A binder for this site on a bacterial DNA-binding protein had to cover exposed aromatic and aliphatic side chains while also satisfying the hydroxyl groups and charges scattered among them. Burying nonpolar surface generally helps binding, but burying a polar group without a partner has a cost. All structures and binding outcomes described here were computed, and none was measured.

Target sequence: MNTTELIKQWAIDRNLHTADPNKQFDKLIEEYGELVNGLNKGNKEIIVDSIGDMYVVLTIMMQQINGYMDTALRLSNYYDGTATTLDYVERLYYLGKTLKEFTDGNTDLFSAVQTMVTEVIELLKETSKENDVSFDECIDAAYNEIKDRKGKMIDGVFVKESDLID

Starting design, an 85-residue minibinder: MDDNYRERNERELAEFERIAEEDPELLDEILDEVYDAYIERYPDPDEPITPKRVVRVLFDMLKKGKITVDQPEKLVELFMKKFGQ

Backbone model:
Amino acid sequence: MNTTELIKQWAIDRNLHTADPNKQFDKLIEEYGELVNGLNKGNKEIIVDSIGDMYVVLTIMMQQINGYMDTALRLSNYYDGTATTLDYVERLYYLGKTLKEFTDGNTDLFSAVQTMVTEVIELLKETSKENDVSFDECIDAAYNEIKDRKGKMIDGVFVKESDLID
Amino acid sequence: MDDNYRERNERELAEFERIAEEDPELLDEILDEVYDAYIERYPDPDEPITPKRVVRVLFDMLKKGKITVDQPEKLVELFMKKFGQ
Repeated sequence: MNTTELIKQWAIDRNLHTADPNKQFDKLIEEYGELVNGLNKGNKEIIVDSIGDMYVVLTIMMQQINGYMDTALRLSNYYDGTATTLDYVERLYYLGKTLKEFTDGNTDLFSAVQTMVTEVIELLKETSKENDVSFDECIDAAYNEIKDRKGKMIDGVFVKESDLID
Repeated sequence: MDDNYRERNERELAEFERIAEEDPELLDEILDEVYDAYIERYPDPDEPITPKRVVRVLFDMLKKGKITVDQPEKLVELFMKKFGQ
């Protein structure tokens, strides 16, 4: 089972695969903020962790809409542009907006949402190249970090044990 | 999302492949529409048609709802076969 399939099984085991994709988008924004922090500091460990975490979030989001993450991984190999903060902001804006419209009932947007997920993966791959880190290693490291994580579902969000409020 | 969404995607992919076999004129019309969008975006005839550029055009069309295909890799392959000389 490849790492993407392991991430999907991790989400199934926690009933996260049936949760609201718009909550996953909120999580994606949080993880992108961490990537920006890592990039500004030149901290490869933070960069690796953030790229991996964003991929995990995107995998679960795609699972929640019954999309095809393996297709997105293959089509994300055709990008040779930049991965600036404004590139990310543009792609994330349209993904969030279109995902909301899709979940509100416009199922004709399925191909558009999947394409927009693919475009974020394109930027993650370009960011990994620019910083001399392996995209595949980022993904593997992220799965290895979460595979034994404990926590619970609260209002459609998986909250790890260290973040729980007593 | 419900379990039937995966079934709809598989039906749509099979439908595209069936159209390619049974209605090649419709497939050619789809490819010509992508070609027109390609030339509008990359108008220099001296530059080669490349898969990277086709993917850029195709992503724009998919996002705008001009076409709906869940296996864009196949469409890229067919486009390059027809126009990629």

At the start, binder helix 3 supplied most of the interface. Its P51, K52 and V55 lay against target Y78, F59 sat among target L75, T115, T118 and E119, and R56 and K63 formed salt bridges with target E122 and E119, respectively. On binder helix 4, P72 touched target L75 and E73 paired with target R74, while Y5 on helix 1 reached target N66. Each mutant was made from, and compared with, the working design, meaning the best design up to that point.

## Mutant 1: K63->F

With K63->F, the binder was predicted to hold the target far more loosely. K63 on helix 3 had rested against target T115 and M116 and paired its charge with target E119. The mutant could not be placed reliably on the target. Phenylalanine cannot form that salt bridge, and its ring probably suited the acidic neighbour poorly. The starting design was retained.

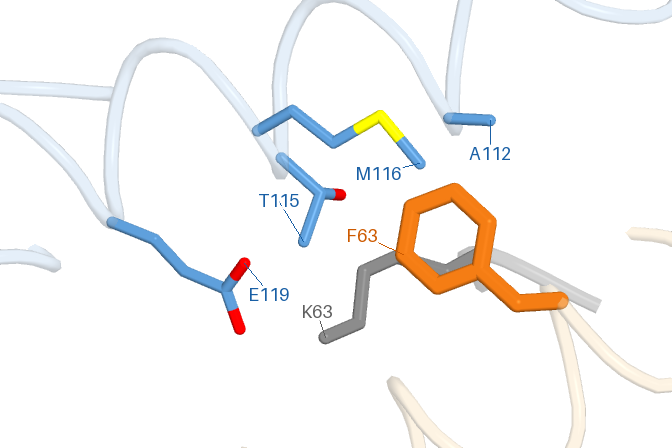
K63->F laid onto the earlier pose, with the old side chain in gray, the new one in orange and target A112, T115, M116 and E119 in blue. In every panel, a dashed line is a polar contact in that particular model; the description keeps to bonds found in a majority of the models.

## Mutant 2: R6->F and E73->Q

For R6->F with E73->Q, predicted binding was much lower. Binder R6 had made no consistent contact, whereas E73 had lain against target R74 and L75, forming a salt bridge with the arginine. No dependable bound structure emerged. Neutralizing E73 was a plausible cause, although its effect could not be separated from that of R6->F. Neither mutation was kept.

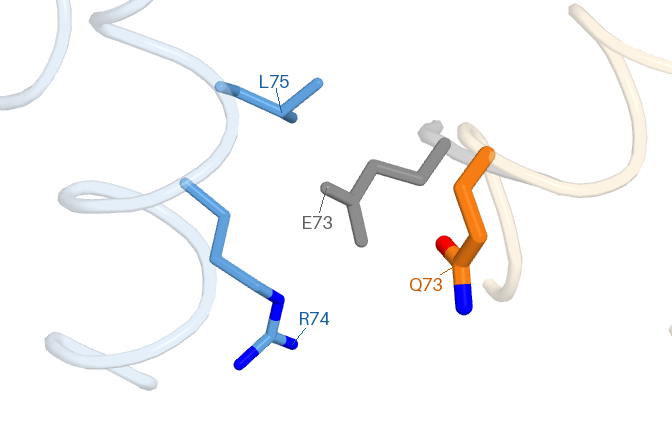
E73->Q overlaid on the earlier pose, beside target R74 and L75.

## Mutant 3: L62->R

When L62->R was introduced, the computed verdict was severe impairment. L62 on binder helix 3 had only grazed target S111, A112 and T115, yet the mutant's position on the target became uncertain. Such light contacts did not explain the loss, though a long, charged side chain may have been hard to accommodate there. The mutation was dropped.

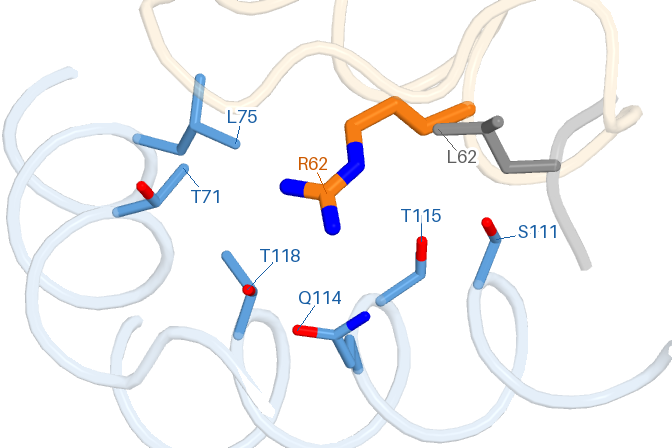
L62->R with target T71, L75, S111, Q114, T115 and T118.

## Mutant 4: F59->Y and T68->I

The predicted effect of F59->Y with T68->I was strongly unfavorable. Binder Y59 kept the phenylalanine's contacts and added hydrogen bonds to target E122 and the backbone of target L75. Binder loop residue 68 only brushed target S111, before and after. The binder shifted, bringing its E73 against target T71. Fitting the extra hydroxyl may have displaced it, but T68->I could also have contributed. Despite the added hydrogen bonds, the pair was discarded.

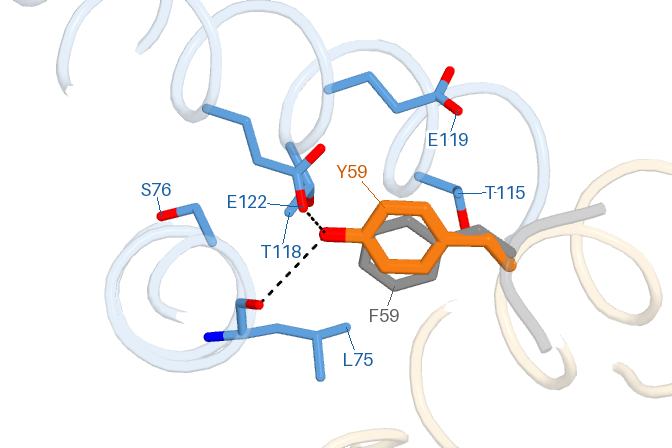
F59->Y among target L75, S76, T115, T118, E119 and E122.

## Mutant 5: F59->L

Modelled binding after F59->L was worse than that of the working design. Where the ring had spanned target L75, T115, T118 and E119, leucine reached only T115. The binder moved: its V55 met target L75 and its R56 hydrogen-bonded to the backbone of target Y78, but its P51 left that tyrosine. Leucine was probably too small to fill the ring's place, and F59 stayed.

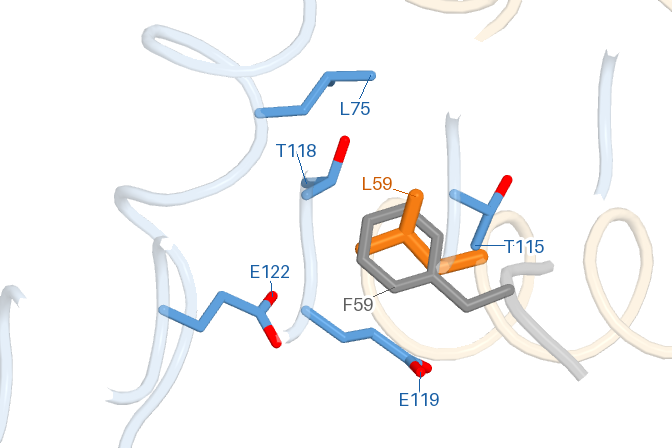
F59->L facing target L75, T115, T118, E119 and E122.

## Mutant 6: N9->V and T68->Q

N9->V with T68->Q was predicted to enhance affinity. Binder residue 9 gave up a faint contact with target Y68. In the binder's loop, T68 had only skimmed target S111, but Q68 hydrogen-bonded to the backbone of target D108. Glutamine's longer reach offered a likely explanation, although neither mutation was tested alone. Both entered the working design.

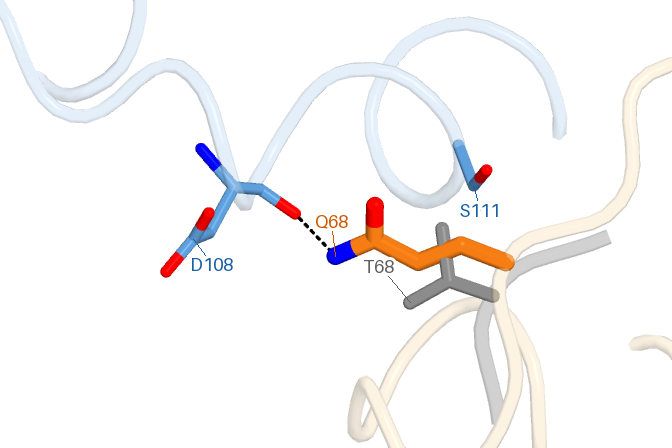
T68->Q near target D108 and S111.

## Mutant 7: M1->Y and V55->I

With M1->Y and V55->I, the binder was expected to bind far more loosely. Its M1 had touched target N66, while Y1 found no lasting partner. On helix 3, residue 55 switched from target Y78 to L75, and binder P51 also lost Y78 as the pose changed. The extra bulk of isoleucine may have pushed the helix off that ring, though the terminal mutation could have mattered too. Both were set aside.

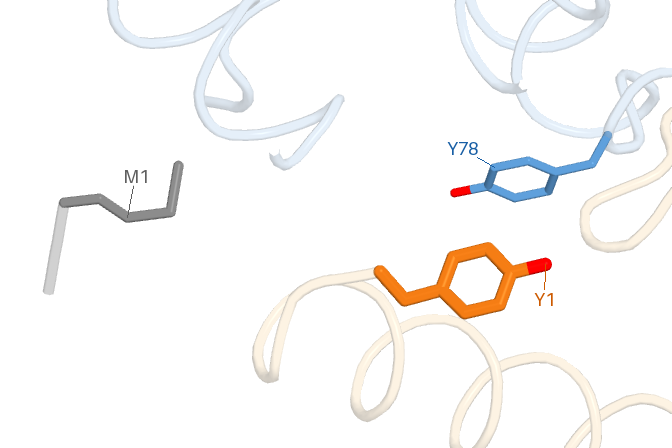
M1->Y with target Y78, the old binder laid onto the new pose.

## Mutant 8: L13->E and F59->H

For L13->E with F59->H, computed binding was much lower. Binder residue 13 still lay against target Y68, but now placed a charge beside the ring. Binder H59 retained only target T115 from the phenylalanine's contacts. Both mutations made a nonpolar contact more polar, which probably raised the cost of shedding water. The working design was unchanged.

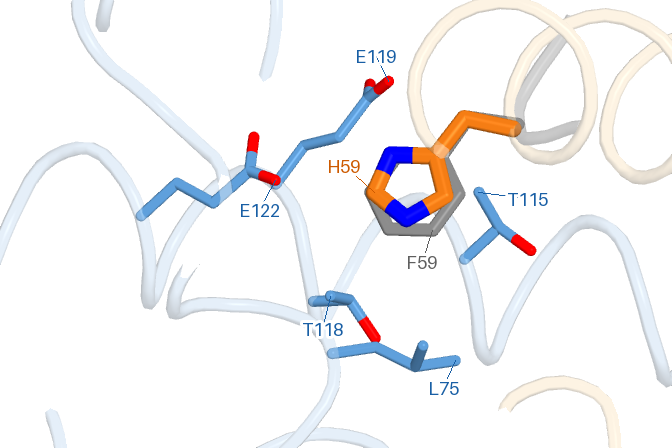
F59->H with target L75, T115, T118, E119 and E122.

## Mutant 9: K52->H and E73->Q

Introducing K52->H and E73->Q brought a large predicted impairment. In the working design, K52 lay along target Y78 and formed a salt bridge with target D80, while E73 paired with target R74. The mutant gave no trustworthy pose, perhaps because both charge pairs were removed, and it was not kept. E73->Q had now appeared in two large losses, though never alone.

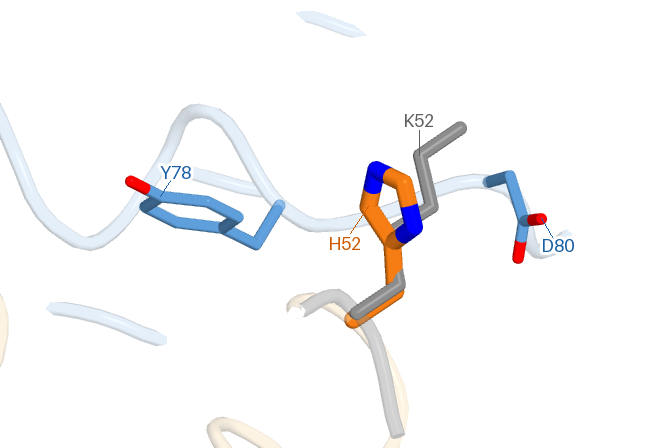
K52->H superimposed on the earlier pose, next to target Y78 and D80.

## Mutant 10: L62->A

The computed effect of L62->A was strongly unfavorable. Alanine, like leucine, made only glancing contact with target S111, A112 and T115, and binder Q71 gained a hydrogen bond to target R74. These contacts did not account for the result. The working design kept its leucine.

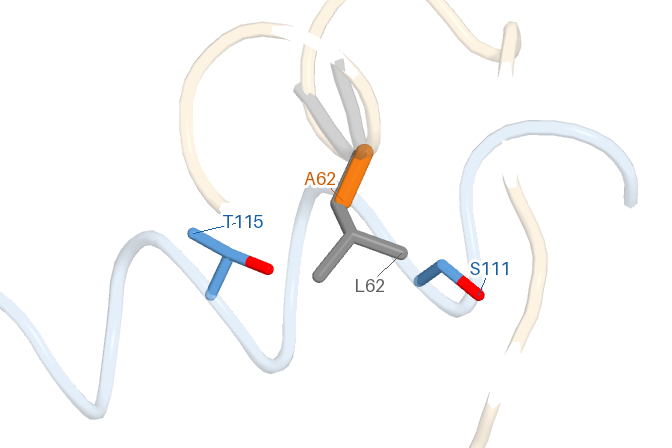
L62->A beside target S111 and T115.

## Mutant 11: P72->S

Predicted binding after P72->S was better than that of the working design. On binder helix 4, proline had touched target T71 and L75, and serine kept only L75. The gains lay elsewhere: binder M1 reached target T103, and binder Y5 met target F110 and hydrogen-bonded to the backbone of target I65. Binder K63 lost its packing against target E119, and Q68 its bond to target D108. Replacing the rigid proline may have let the helices settle differently. The mutation was carried forward.

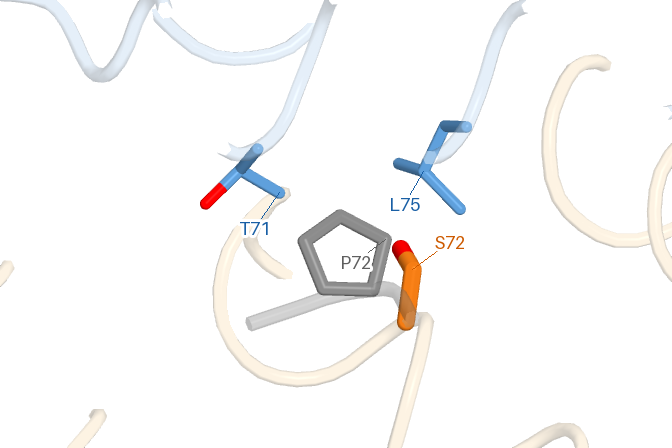
P72->S beside target T71 and L75.

## Mutant 12: E10->D and L62->A

E10->D with L62->A was modelled as an affinity-enhancing change. Binder E10 had scarcely reached target Y68, whereas the shorter D10 hydrogen-bonded to it. L62 had by now been resting on target T115, and A62 only grazed that area. The backbone of binder V69 gained a hydrogen bond to target S111, and binder D70 met target T71 and bonded to Q114. Binder F59 lost contact with target E122, and Q68 lost a bond to target S111.

L62->A alone had fared badly, so its effect apparently depended on context. With S72 or D10 present, the smaller side chain may have let helix 4 approach the target. Both mutations joined the working design.

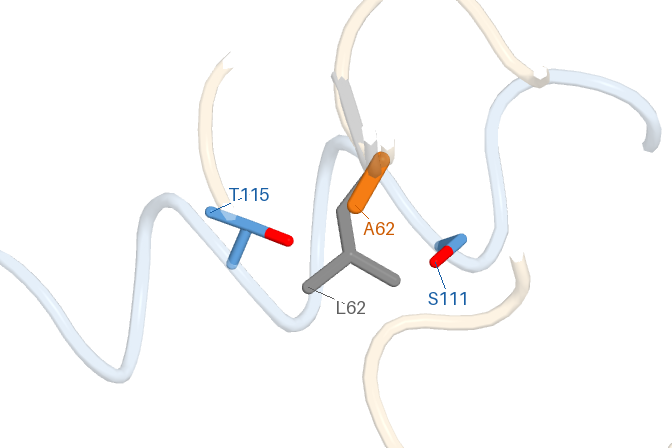
L62->A with target S111 and T115.

## Mutant 13: V69->N and S72->K

With V69->N and S72->K, the binder was predicted to attach far more loosely. Its N69 still touched target Q114 but lacked the backbone hydrogen bond to target S111, and neighbouring D70 lost its bond to Q114. Binder K72 stayed on target L75 and added a hydrogen bond to target T115. Disturbed bonding along helix 4, or a charge beside the leucine, could have been responsible. Neither mutation was adopted.

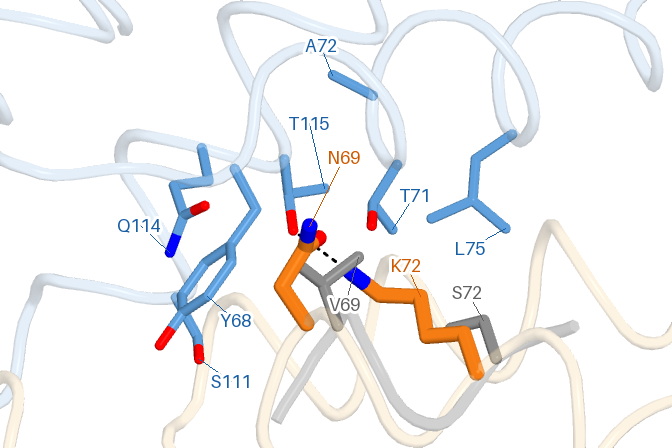
V69->N and S72->K among target residues including T71, L75, S111, Q114 and T115.

## Mutant 14: R8->N and V9->E

For R8->N with V9->E, expected binding was much lower. Binder R8 had formed a salt bridge with target D108, and V9 had rested on target F110. In the shifted pose, E9 lay against target Y68 and N8 just brushed it. Binder M1 and Y5 lost target F102, and Y5 also lost its bond to target I65. Making helix 1 more negative probably mismatched it with this aromatic and acidic patch. The pair was rejected.

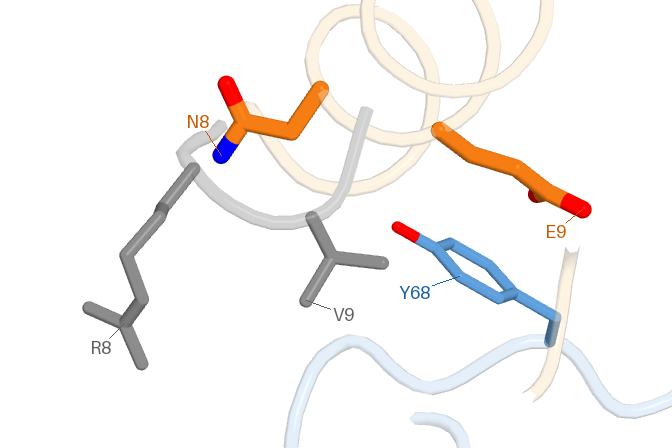
R8->N and V9->E near target Y68, the old binder laid onto the new pose.

## Mutant 15: Y5->S and F59->L

When Y5->S and F59->L were introduced, the predicted verdict was impairment. Binder Y5 had bonded to the backbone of target I65 and covered target F102, T107 and F110, of which serine kept only F110. L59 again reached only target T115. Binder L13, D70 and E73 also lost contacts, while R8, K63 and V69 gained some. Those gains apparently could not replace the two aromatic rings, and the working design stood.

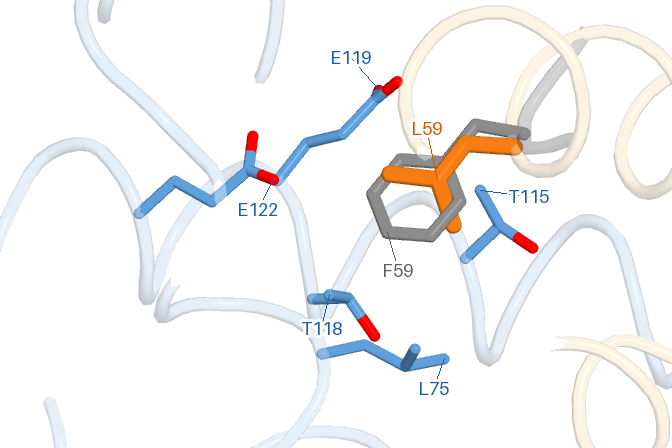
F59->L among target L75, T115, T118, E119 and E122.

## Mutant 16: M1->L and D70->N

The computed effect of M1->L with D70->N was essentially null. Binder residue 1 left target F102. Binder N70 lost target T71 but still touched target Y68 and hydrogen-bonded to Q114, while binder L13 came away from Y68. This suggested that neither the terminal methionine nor the charge at position 70 was essential. The mutations were not carried forward.

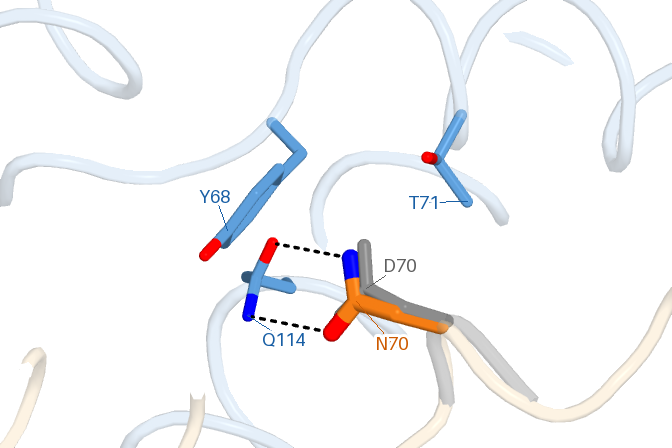
D70->N beside target Y68, T71 and Q114.

## Mutant 17: D10->E and S72->I

Modelled binding after D10->E and S72->I was about on par with that of the working design. Binder E10 lost the hydrogen bond to target Y68, and I72 remained on target L75. Binder Y5, R6 and V69 gained contacts with target N66, F110 and S111, respectively, while L13 lost target Y68 and D70 its bond to target Q114. These changes may have roughly cancelled, and the working design was retained.

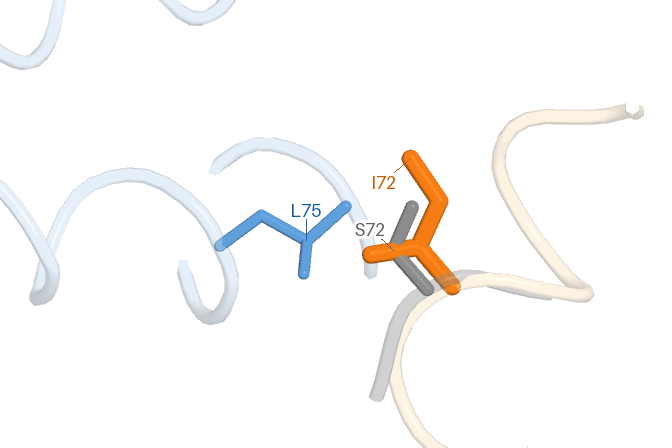
S72->I against target L75.

## The resulting design and the target's preferences

The best design was mutant 12, which carried N9->V, E10->D, L62->A, T68->Q and P72->S. Its predicted binding was far better than that of the start, and its interface was modelled with confidence.

Final sequence: MDDNYRERVDRELAEFERIAEEDPELLDEILDEVYDAYIERYPDPDEPITPKRVVRVLFDMAKKGKIQVDQSEKLVELFMKKFGQ

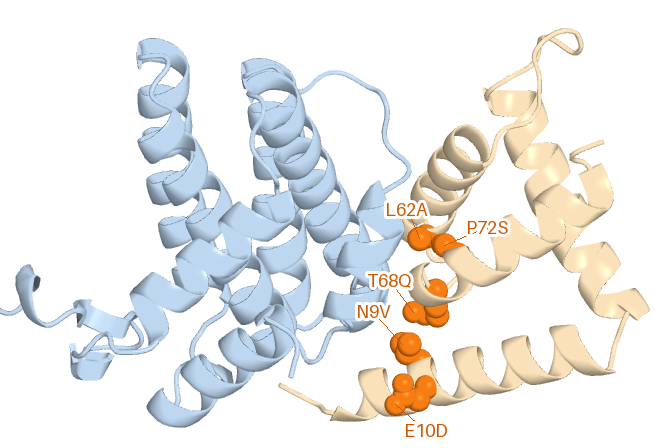
The whole final complex, with the target in pale blue, the binder in pale orange and side chains that differ from the start as orange spheres.

On binder helix 3, the predictions favored phenylalanine at 59, spanning target L75, T115, T118 and E119. Leucine fared worse there, as did the double mutants containing histidine or tyrosine. Around it, the best design kept positive side chains at 52, 56 and 63 facing target D80, E122 and E119, and compact P51 and V55 against target Y78. Of those charges, only K63 was tested alone.

On helix 4, the favored arrangement paired an acidic residue at 73 with target R74, the backbone at 69 with target S111, and a hydrogen-bonding side chain at 70 with target Q114. Serine was preferred to proline at 72, and isoleucine appeared tolerable. On helix 1, aromatic Y5 and nonpolar V9 covered the target's F102 and F110 patch, R8 paired with target D108, and R6, D10 and L13 met target Y68.

The predictions argued against removing salt bridges, shrinking the interface's aromatic side chains or putting charges into nonpolar contacts, although much of that evidence came from double mutants. At binder position 62, arginine was disfavored, and alanine was favored only in the design that also carried S72 and D10.